# Substitutions in a nanobody against a Comamonas DUF1902 protein

The starting design was a 122-residue nanobody (VHH) that sat against a helix and neighboring loops of its target, a DUF1902 domain-containing protein from Comamonas. All structures and binding outcomes here were computed, and none was measured in an assay.

Target sequence: MFNGYRVGWPLWKTVARTGAPIRFRVLVHFDEESKTLWADSPDIDGLVVSGNNMDELRAAALSSANDLLDLELNTHKIHAQPDLGIDNNCVHA

Starting nanobody: QVQLQESGGGLVQAGGSLRLSCAAAGRIDSNYVVGWFRQAPGKEREFVGTMNWRDGSTYYADSVKGRFIISRDNAKNTVYLQMNSLKPEDTAVYYCAALEEGVLDSDDEAYWGQGTQVTVSS

Modelled complex:
Amino acid sequence: MFNGYRVGWPLWKTVARTGAPIRFRVLVHFDEESKTLWADSPDIDGLVVSGNNMDELRAAALSSANDLLDLELNTHKIHAQPDLGIDNNCVHA
Amino acid sequence: QVQLQESGGGLVQAGGSLRLSCAAAGRIDSNYVVGWFRQAPGKEREFVGTMNWRDGSTYYADSVKGRFIISRDNAKNTVYLQMNSLKPEDTAVYYCAALEEGVLDSDDEAYWGQGTQVTVSS
């Protein structure tokens, strides 16, 4: 199974600048007070998104990651791929 | 500090094999990743594959997966790229690069070799 090269691995910036797919972790959280989902990333500083469901979260995370990494790496070739993980803190409630 | 030197490039017929070497002068500790990249004339640099020195794990671009194998010889401080079932599309200058995990990630602090030419004729 293809796991992909991950943001934060050694050489990840060099790999990403070639346009090769680069994966980043997305941690999904549930806000019990507002009944909404939100997500952040241990791999990309400043990535914070919200949505009503996992599909919206994935799309928002992908868009935010591409924007943030394009800016950080001063390129337009970033091909980011979100890898959604379940946070043990209560994703499904 | 690490200095890298590629060797083993040359002319080979399609369907043939070639093994590239990347010799490191200086220490490569268990925290390094060594990677192979290539650049064909008129094209952007392309990712080929990496090896994590700590556990030997490898990762390959889809275009070479199953045909190229990265290996190492710790005693010789050398990383290899075995290229099998070569195609004309594999023609490029091949570069090796090395970067220490962690502290050196932030600004392209990778060490690079000078490159070795591989030409695959049909």

Numbering runs sequentially along each chain and follows no antibody scheme. The nanobody framework covered much of the target helix: F37 lay against target T14, V15 and T18, F47 against Y5, V15, T18 and A20, and W112 against T14. In CDR2, T50 and Y59 met target Y5, with Y59 also touching G4 and hydrogen bonding to the Y5 backbone. Binder V33 and E101 rested on target P10, and binder L99 on L11. Salt bridges joined binder E44 to target K77 and binder D108 to target R17.

Each design was made from the best one so far, called the baseline, and compared with it.

## S106P

Proline replaced S106, a CDR3 residue that only grazed target K13. The substitution was computed to be unfavorable and was dropped. The nanobody could not be placed reliably on the target, so there were no new contacts to read. Proline restricts the backbone and lacks an amide hydrogen, either of which may have disturbed the loop.

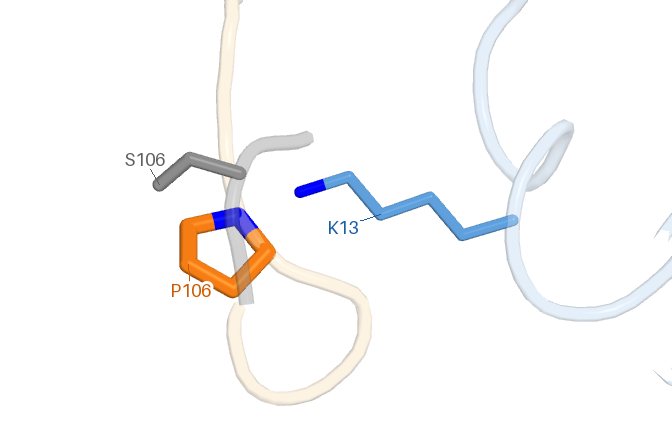
S106P beside target K13, with the old side chain in gray, the new one in orange and the target in blue. Dashes in these pictures mark polar contacts in a single prediction; the description keeps to bonds found in a majority of the models.

## A97V

A97, at the base of CDR3, was in marginal contact with target L11 and was changed to valine. This was computed to be favorable, and V97 entered the baseline. The valine packed against L11, suggesting that its extra methyl groups filled space beside the hydrophobic leucine. Elsewhere, binder Y59 gained contact with target W9 while losing G4 and its hydrogen bond to the Y5 backbone.

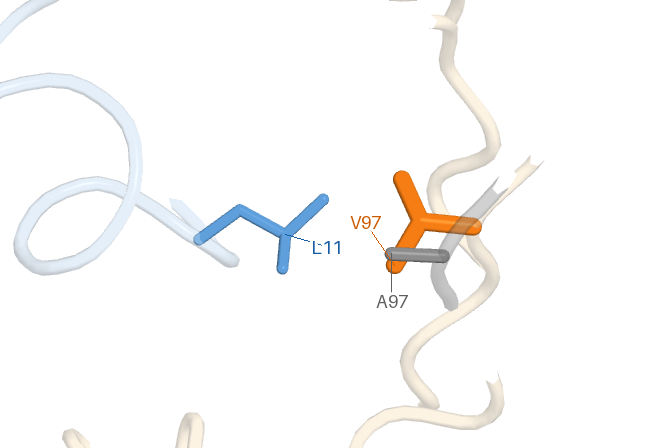
A97V beside target L11.

## L104D and A110V

In CDR3, L104, which had no stable target contact, became aspartate, and A110, which just brushed target L11, became valine. The pair was computed to be favorable, and both were carried forward.

D104 formed a salt bridge with target K13, and V110 settled against L11. Binder V33 and D105 also gained contact with L11, and Y59 regained target G4. In exchange, binder V97 and D107 lost their packing with L11, and D107 lost a hydrogen bond to the K13 backbone. Charge pairing and added hydrophobic contact were both plausible causes, but their shares could not be separated.

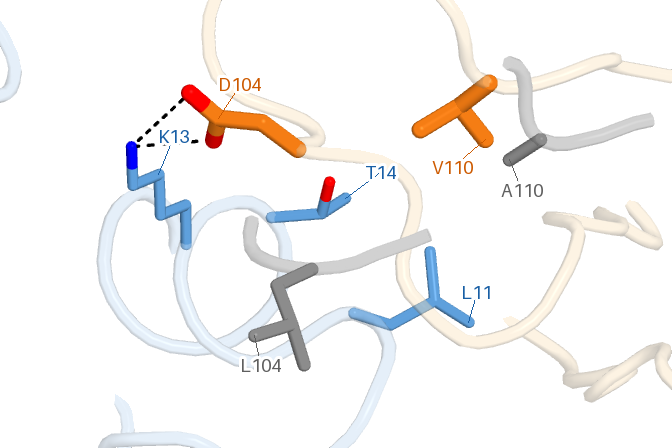
L104D and A110V with target L11, K13 and T14.

## D105T and V110I

This design put threonine at D105 and isoleucine at V110, both in CDR3. D105 had lain against target L11 and K13, hydrogen bonding to the backbone of K13 and T14 and to the T14 side chain, while V110 had touched L11. The result was computed to be strongly unfavorable, and the baseline stood.

I110 reached both L11 and T14, but T105 kept only a faint contact with K13. Aspartate is well suited to accepting hydrogen bonds from exposed amides at the start of a helix. Losing such a cap probably mattered, although the larger isoleucine may have contributed.

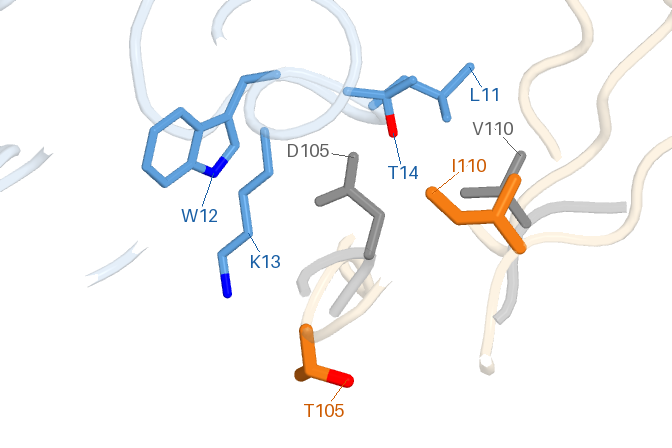
D105T and V110I with target L11, W12, K13 and T14.

## E101R

E101 in CDR3, by now only skimming target P10, was replaced by arginine. The charge reversal was computed to be unfavorable and was not kept. R101 touched P10 just as lightly, so the contacts did not explain the loss.

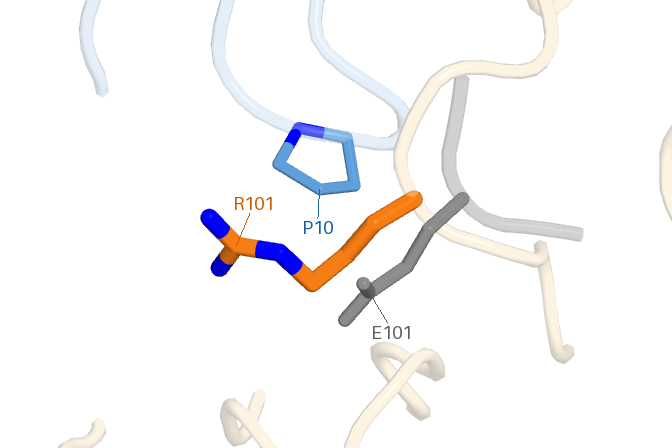
E101R beside target P10.

## S30N

Asparagine replaced S30, a CDR1 residue with no lasting target contact. The design was computed to be about neutral, and serine stayed. N30 found no partner either, consistent with a position outside the interface.

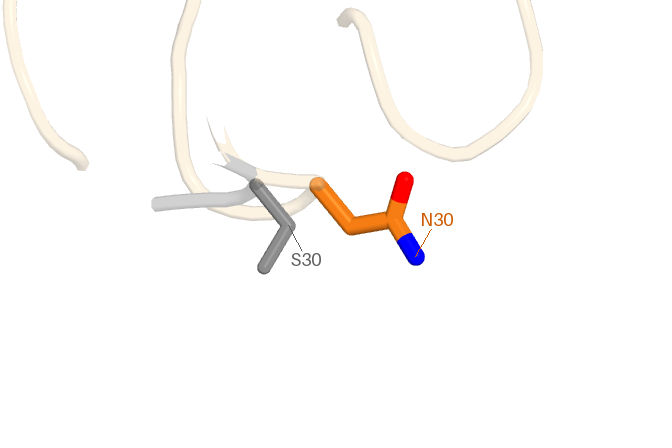
S30N, with no target residue close enough to be drawn.

## Y59H and D105W

Y59 in CDR2, which touched target G4 and Y5 and bonded to the Y5 backbone, became histidine. D105, the CDR3 hydrogen-bond partner of target K13 and T14, became tryptophan. Together they were computed to be unfavorable, and neither was retained.

The nanobody adopted a different pose, with H59 against target W9 and W105 against K13, R17, E72 and L73. The hydrogen bonds of both original residues were gone, and the broad tryptophan contact apparently did not make up for them.

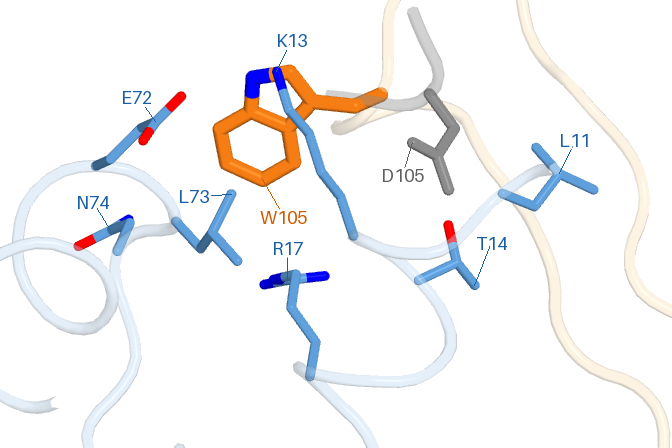
D105W with target L11, K13, T14, R17, E72, L73 and N74.

## T50F and D105S

Phenylalanine replaced T50, which sat against target Y5 from CDR2, and serine replaced D105 at the start of the target helix. This design was computed to be strongly unfavorable and was set aside. It gave no dependable pose. The ring may have crowded Y5, and the short, neutral serine may have failed to reproduce the aspartate's hydrogen bonds.

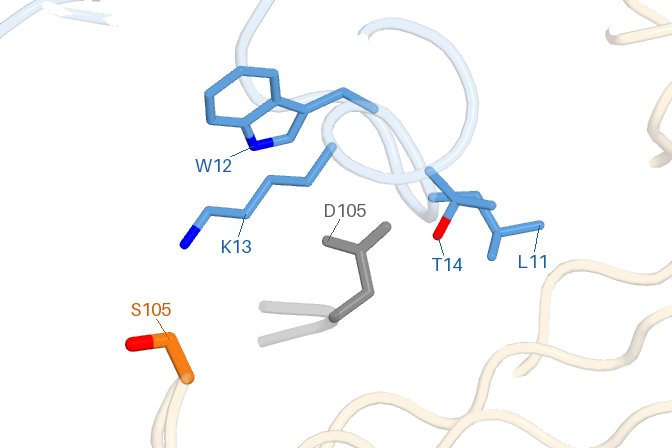
D105S laid onto the baseline pose, with target L11, W12, K13 and T14.

## Y59F and L99M

Y59F removed the hydroxyl from the CDR2 residue beside target G4 and Y5, while L99M changed a CDR3 residue resting on target L11. The computed outcome was essentially unchanged, so the baseline was kept.

F59 lacked the backbone hydrogen bond but lay against G4, Y5 and W9, and M99 touched P10 as well as L11. The ring at position 59 may therefore have mattered more than the hydroxyl, or the added packing may have offset the missing bond.

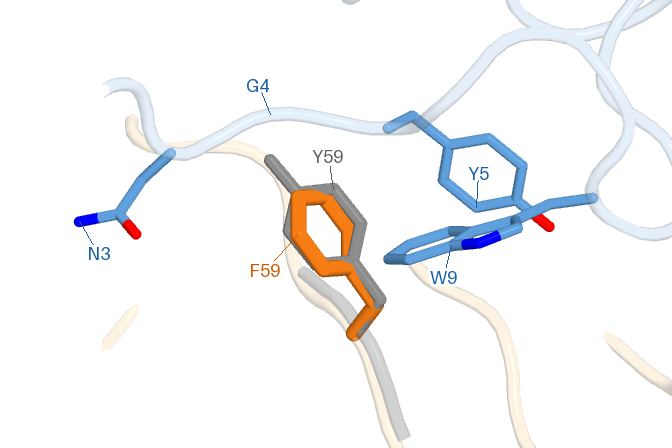
Y59F with target N3, G4, Y5 and W9.

## V33I and D104T

V33 in CDR1, in contact with target P10 and L11, became isoleucine, and D104 in CDR3, paired with target K13, became threonine. The combination was computed to be strongly unfavorable and was discarded. Its placement on the target was uncertain. Threonine cannot form the salt bridge, and isoleucine needs more room than valine, but this design alone could not distinguish those explanations.

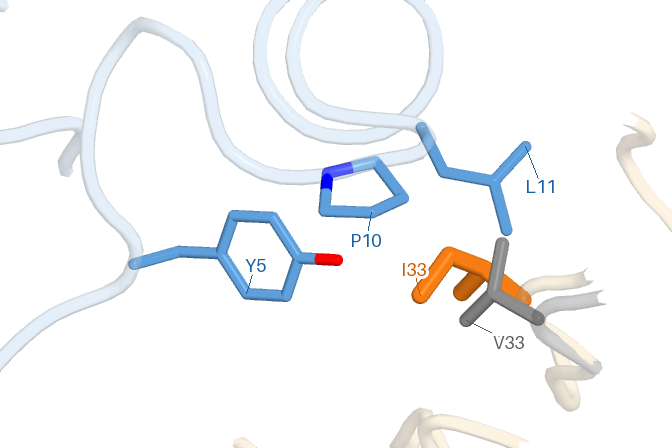
V33I laid onto the baseline pose, with target Y5, P10 and L11.

## Y59D and D105V

Aspartate took the place of binder Y59 on target G4 and Y5, and valine took that of binder D105 on L11, K13 and T14. Computed to be strongly unfavorable, the design left the baseline as it was. No trustworthy pose emerged. A likely reason was the simultaneous removal of aromatic packing in CDR2 and a hydrogen-bonding side chain in CDR3.

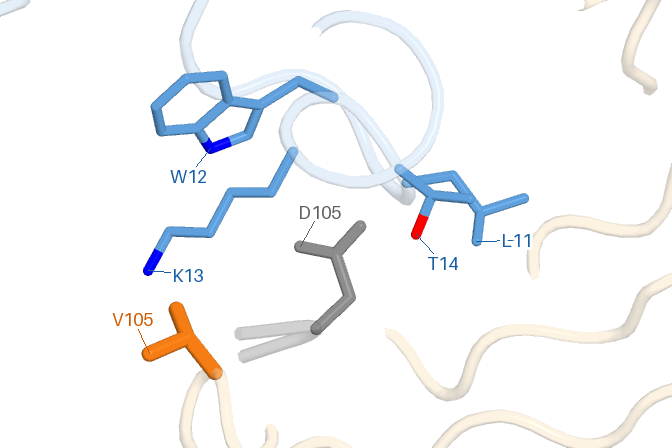
D105V laid onto the baseline pose, with target L11, W12, K13 and T14.

## V33R and S106K

Arginine replaced V33, the CDR1 contact with target P10 and L11, and lysine replaced S106, which in this baseline lay against target K13. The pair was computed to be strongly unfavorable and was not adopted. The complex could not be modelled with confidence. Arginine would bring a long, charged group to a nonpolar patch, and lysine would sit near a like charge, so either could have been responsible.

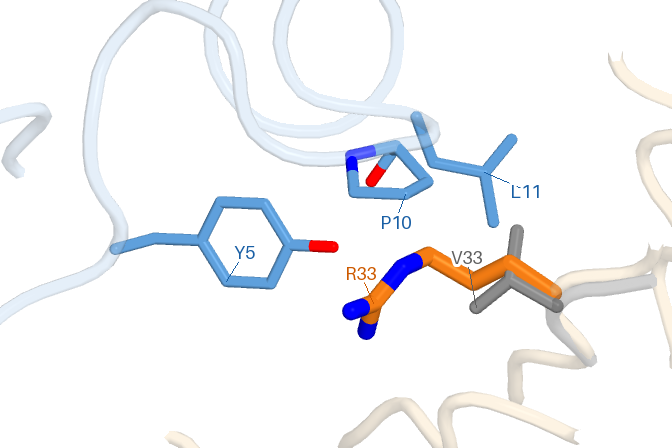
V33R laid onto the baseline pose, with target Y5, P10 and L11.

## V33R and T50N

Here V33R, at the contact with target P10 and L11, was combined with asparagine at T50, the CDR2 neighbor of target Y5. This too was computed to be strongly unfavorable and was dropped, again without a reliable pose. The recurrence cast suspicion on R33, though it was never tested alone and the more polar N50 may also have suited Y5 poorly.

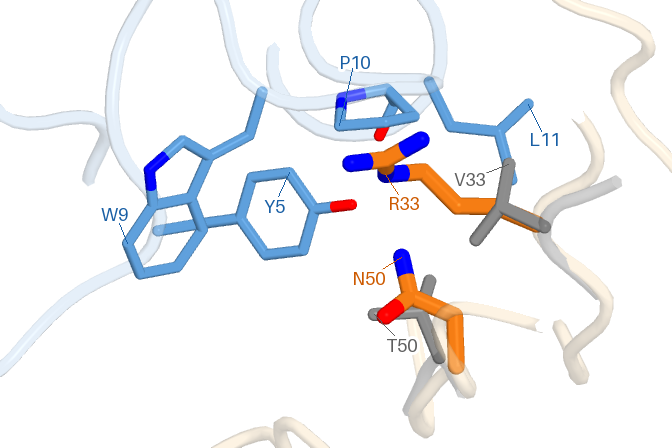
V33R and T50N laid onto the baseline pose, with target Y5, W9, P10 and L11.

## V33I

Isoleucine was introduced by itself at V33, which touched target P10 and L11. The substitution was computed to make little difference, and valine remained. I33 kept the contact with P10 but not with L11. Since the extra carbon was tolerated, the large loss with V33I and D104T probably came from D104T, either alone or through the combination.

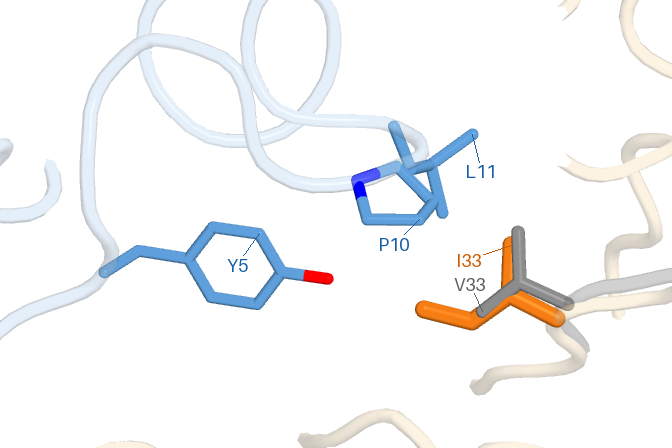
V33I with target Y5, P10 and L11.

## Y59W and S106Y

Tryptophan replaced binder Y59 on target G4 and Y5, and tyrosine replaced binder S106 beside target K13. The design was computed to be unfavorable and went no further.

W59 lay against Y5 and W9 without the G4 contact or the backbone hydrogen bond, while Y106 spread over target K13, R17 and L73. The larger rings thus reached new surface without a net benefit, perhaps because they fitted less well.

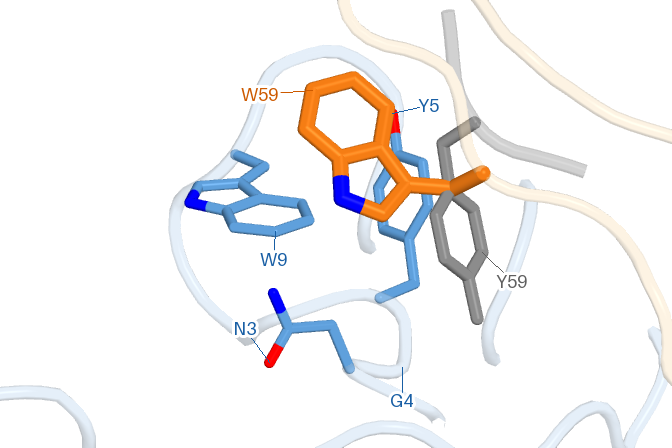
Y59W with target N3, G4, Y5 and W9.

## Y59L and D104N

Y59, the CDR2 ring on target G4 and Y5, became leucine, and D104, the CDR3 partner of target K13, became asparagine. These substitutions were computed to be unfavorable, and the baseline held.

The pose changed, and neither new residue kept a consistent target contact. Asparagine has nearly the shape of aspartate but no charge, so the result fitted a role for the salt bridge. The missing aromatic ring was an equally possible cause.

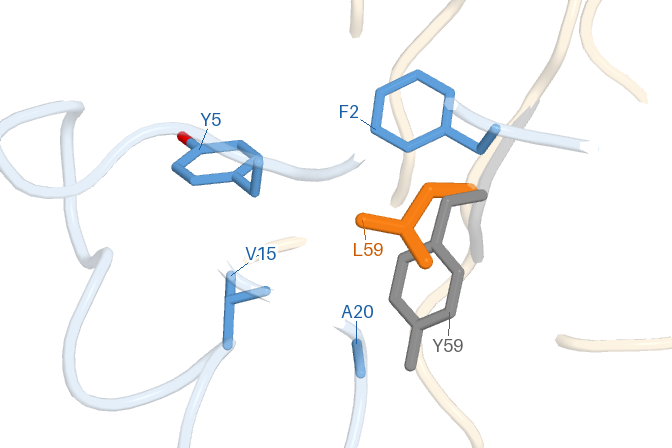
Y59L with the baseline nanobody laid onto the new pose, showing target F2, Y5, V15 and A20.

## W53L and E101I

W53 in CDR2, which made no persistent target contact, became leucine, and E101 in CDR3, at the edge of target P10, became isoleucine. The design was computed to be favorable and became the baseline.

I101 packed against P10, while L53 stayed out of steady contact. Around target L11, binder F37 and V97 gained contact as V33 and V110 lost it. A nonpolar side chain plausibly suited the proline ring better than glutamate or arginine had, although an indirect contribution from W53L could not be excluded.

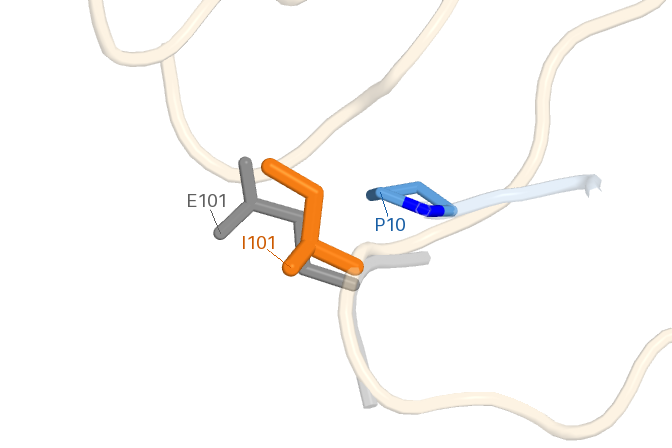
E101I beside target P10.

## The design with W53L, A97V, E101I, L104D and A110V

The best design overall carried these five substitutions and was computed to be far more favorable than the start. Its interface was predicted with moderate confidence. The framework still covered the target helix, D104 and D105 held its beginning, and target R17 now formed a salt bridge with binder D107 and a hydrogen bond with the D105 backbone.

Final nanobody: QVQLQESGGGLVQAGGSLRLSCAAAGRIDSNYVVGWFRQAPGKEREFVGTMNLRDGSTYYADSVKGRFIISRDNAKNTVYLQMNSLKPEDTAVYYCVALEIGVDDSDDEVYWGQGTQVTVSS

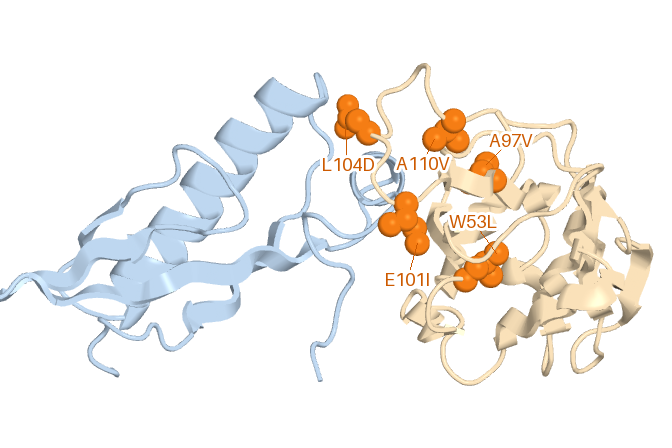
The whole final complex, with the target in pale blue, the nanobody in pale orange and the side chains that differ from the start as orange spheres.

## What this target wants from a binder

The predictions favored medium-sized hydrophobic side chains around target P10 and L11, supplied by binder V33, V97, L99 and I101. Only the benefit of V97 was isolated, and isoleucine was tolerated at position 33. Framework F37, F47 and W112 provided aromatic cover for the helix, and E44 paired with target K77, though none of these was varied.

At the start of the target helix, the predictions favored aspartates: binder D104 to pair with K13, and D105 to hydrogen bond with K13 and T14. Every design that replaced either was computed to be unfavorable, always alongside a second substitution. Near target G4, Y5 and W9, the preferred designs had tyrosine or phenylalanine at binder position 59 and kept the small T50.

The predictions argued against removing those aspartates, placing arginine near P10 at binder position 33 or 101, and putting proline at 106. Evidence from paired substitutions also weighed against lysine or tyrosine at 106, phenylalanine or asparagine at 50, and histidine, tryptophan, leucine or aspartate at 59. Predicted binding appeared to depend more on matching each patch's chemistry than on reaching more surface with larger side chains.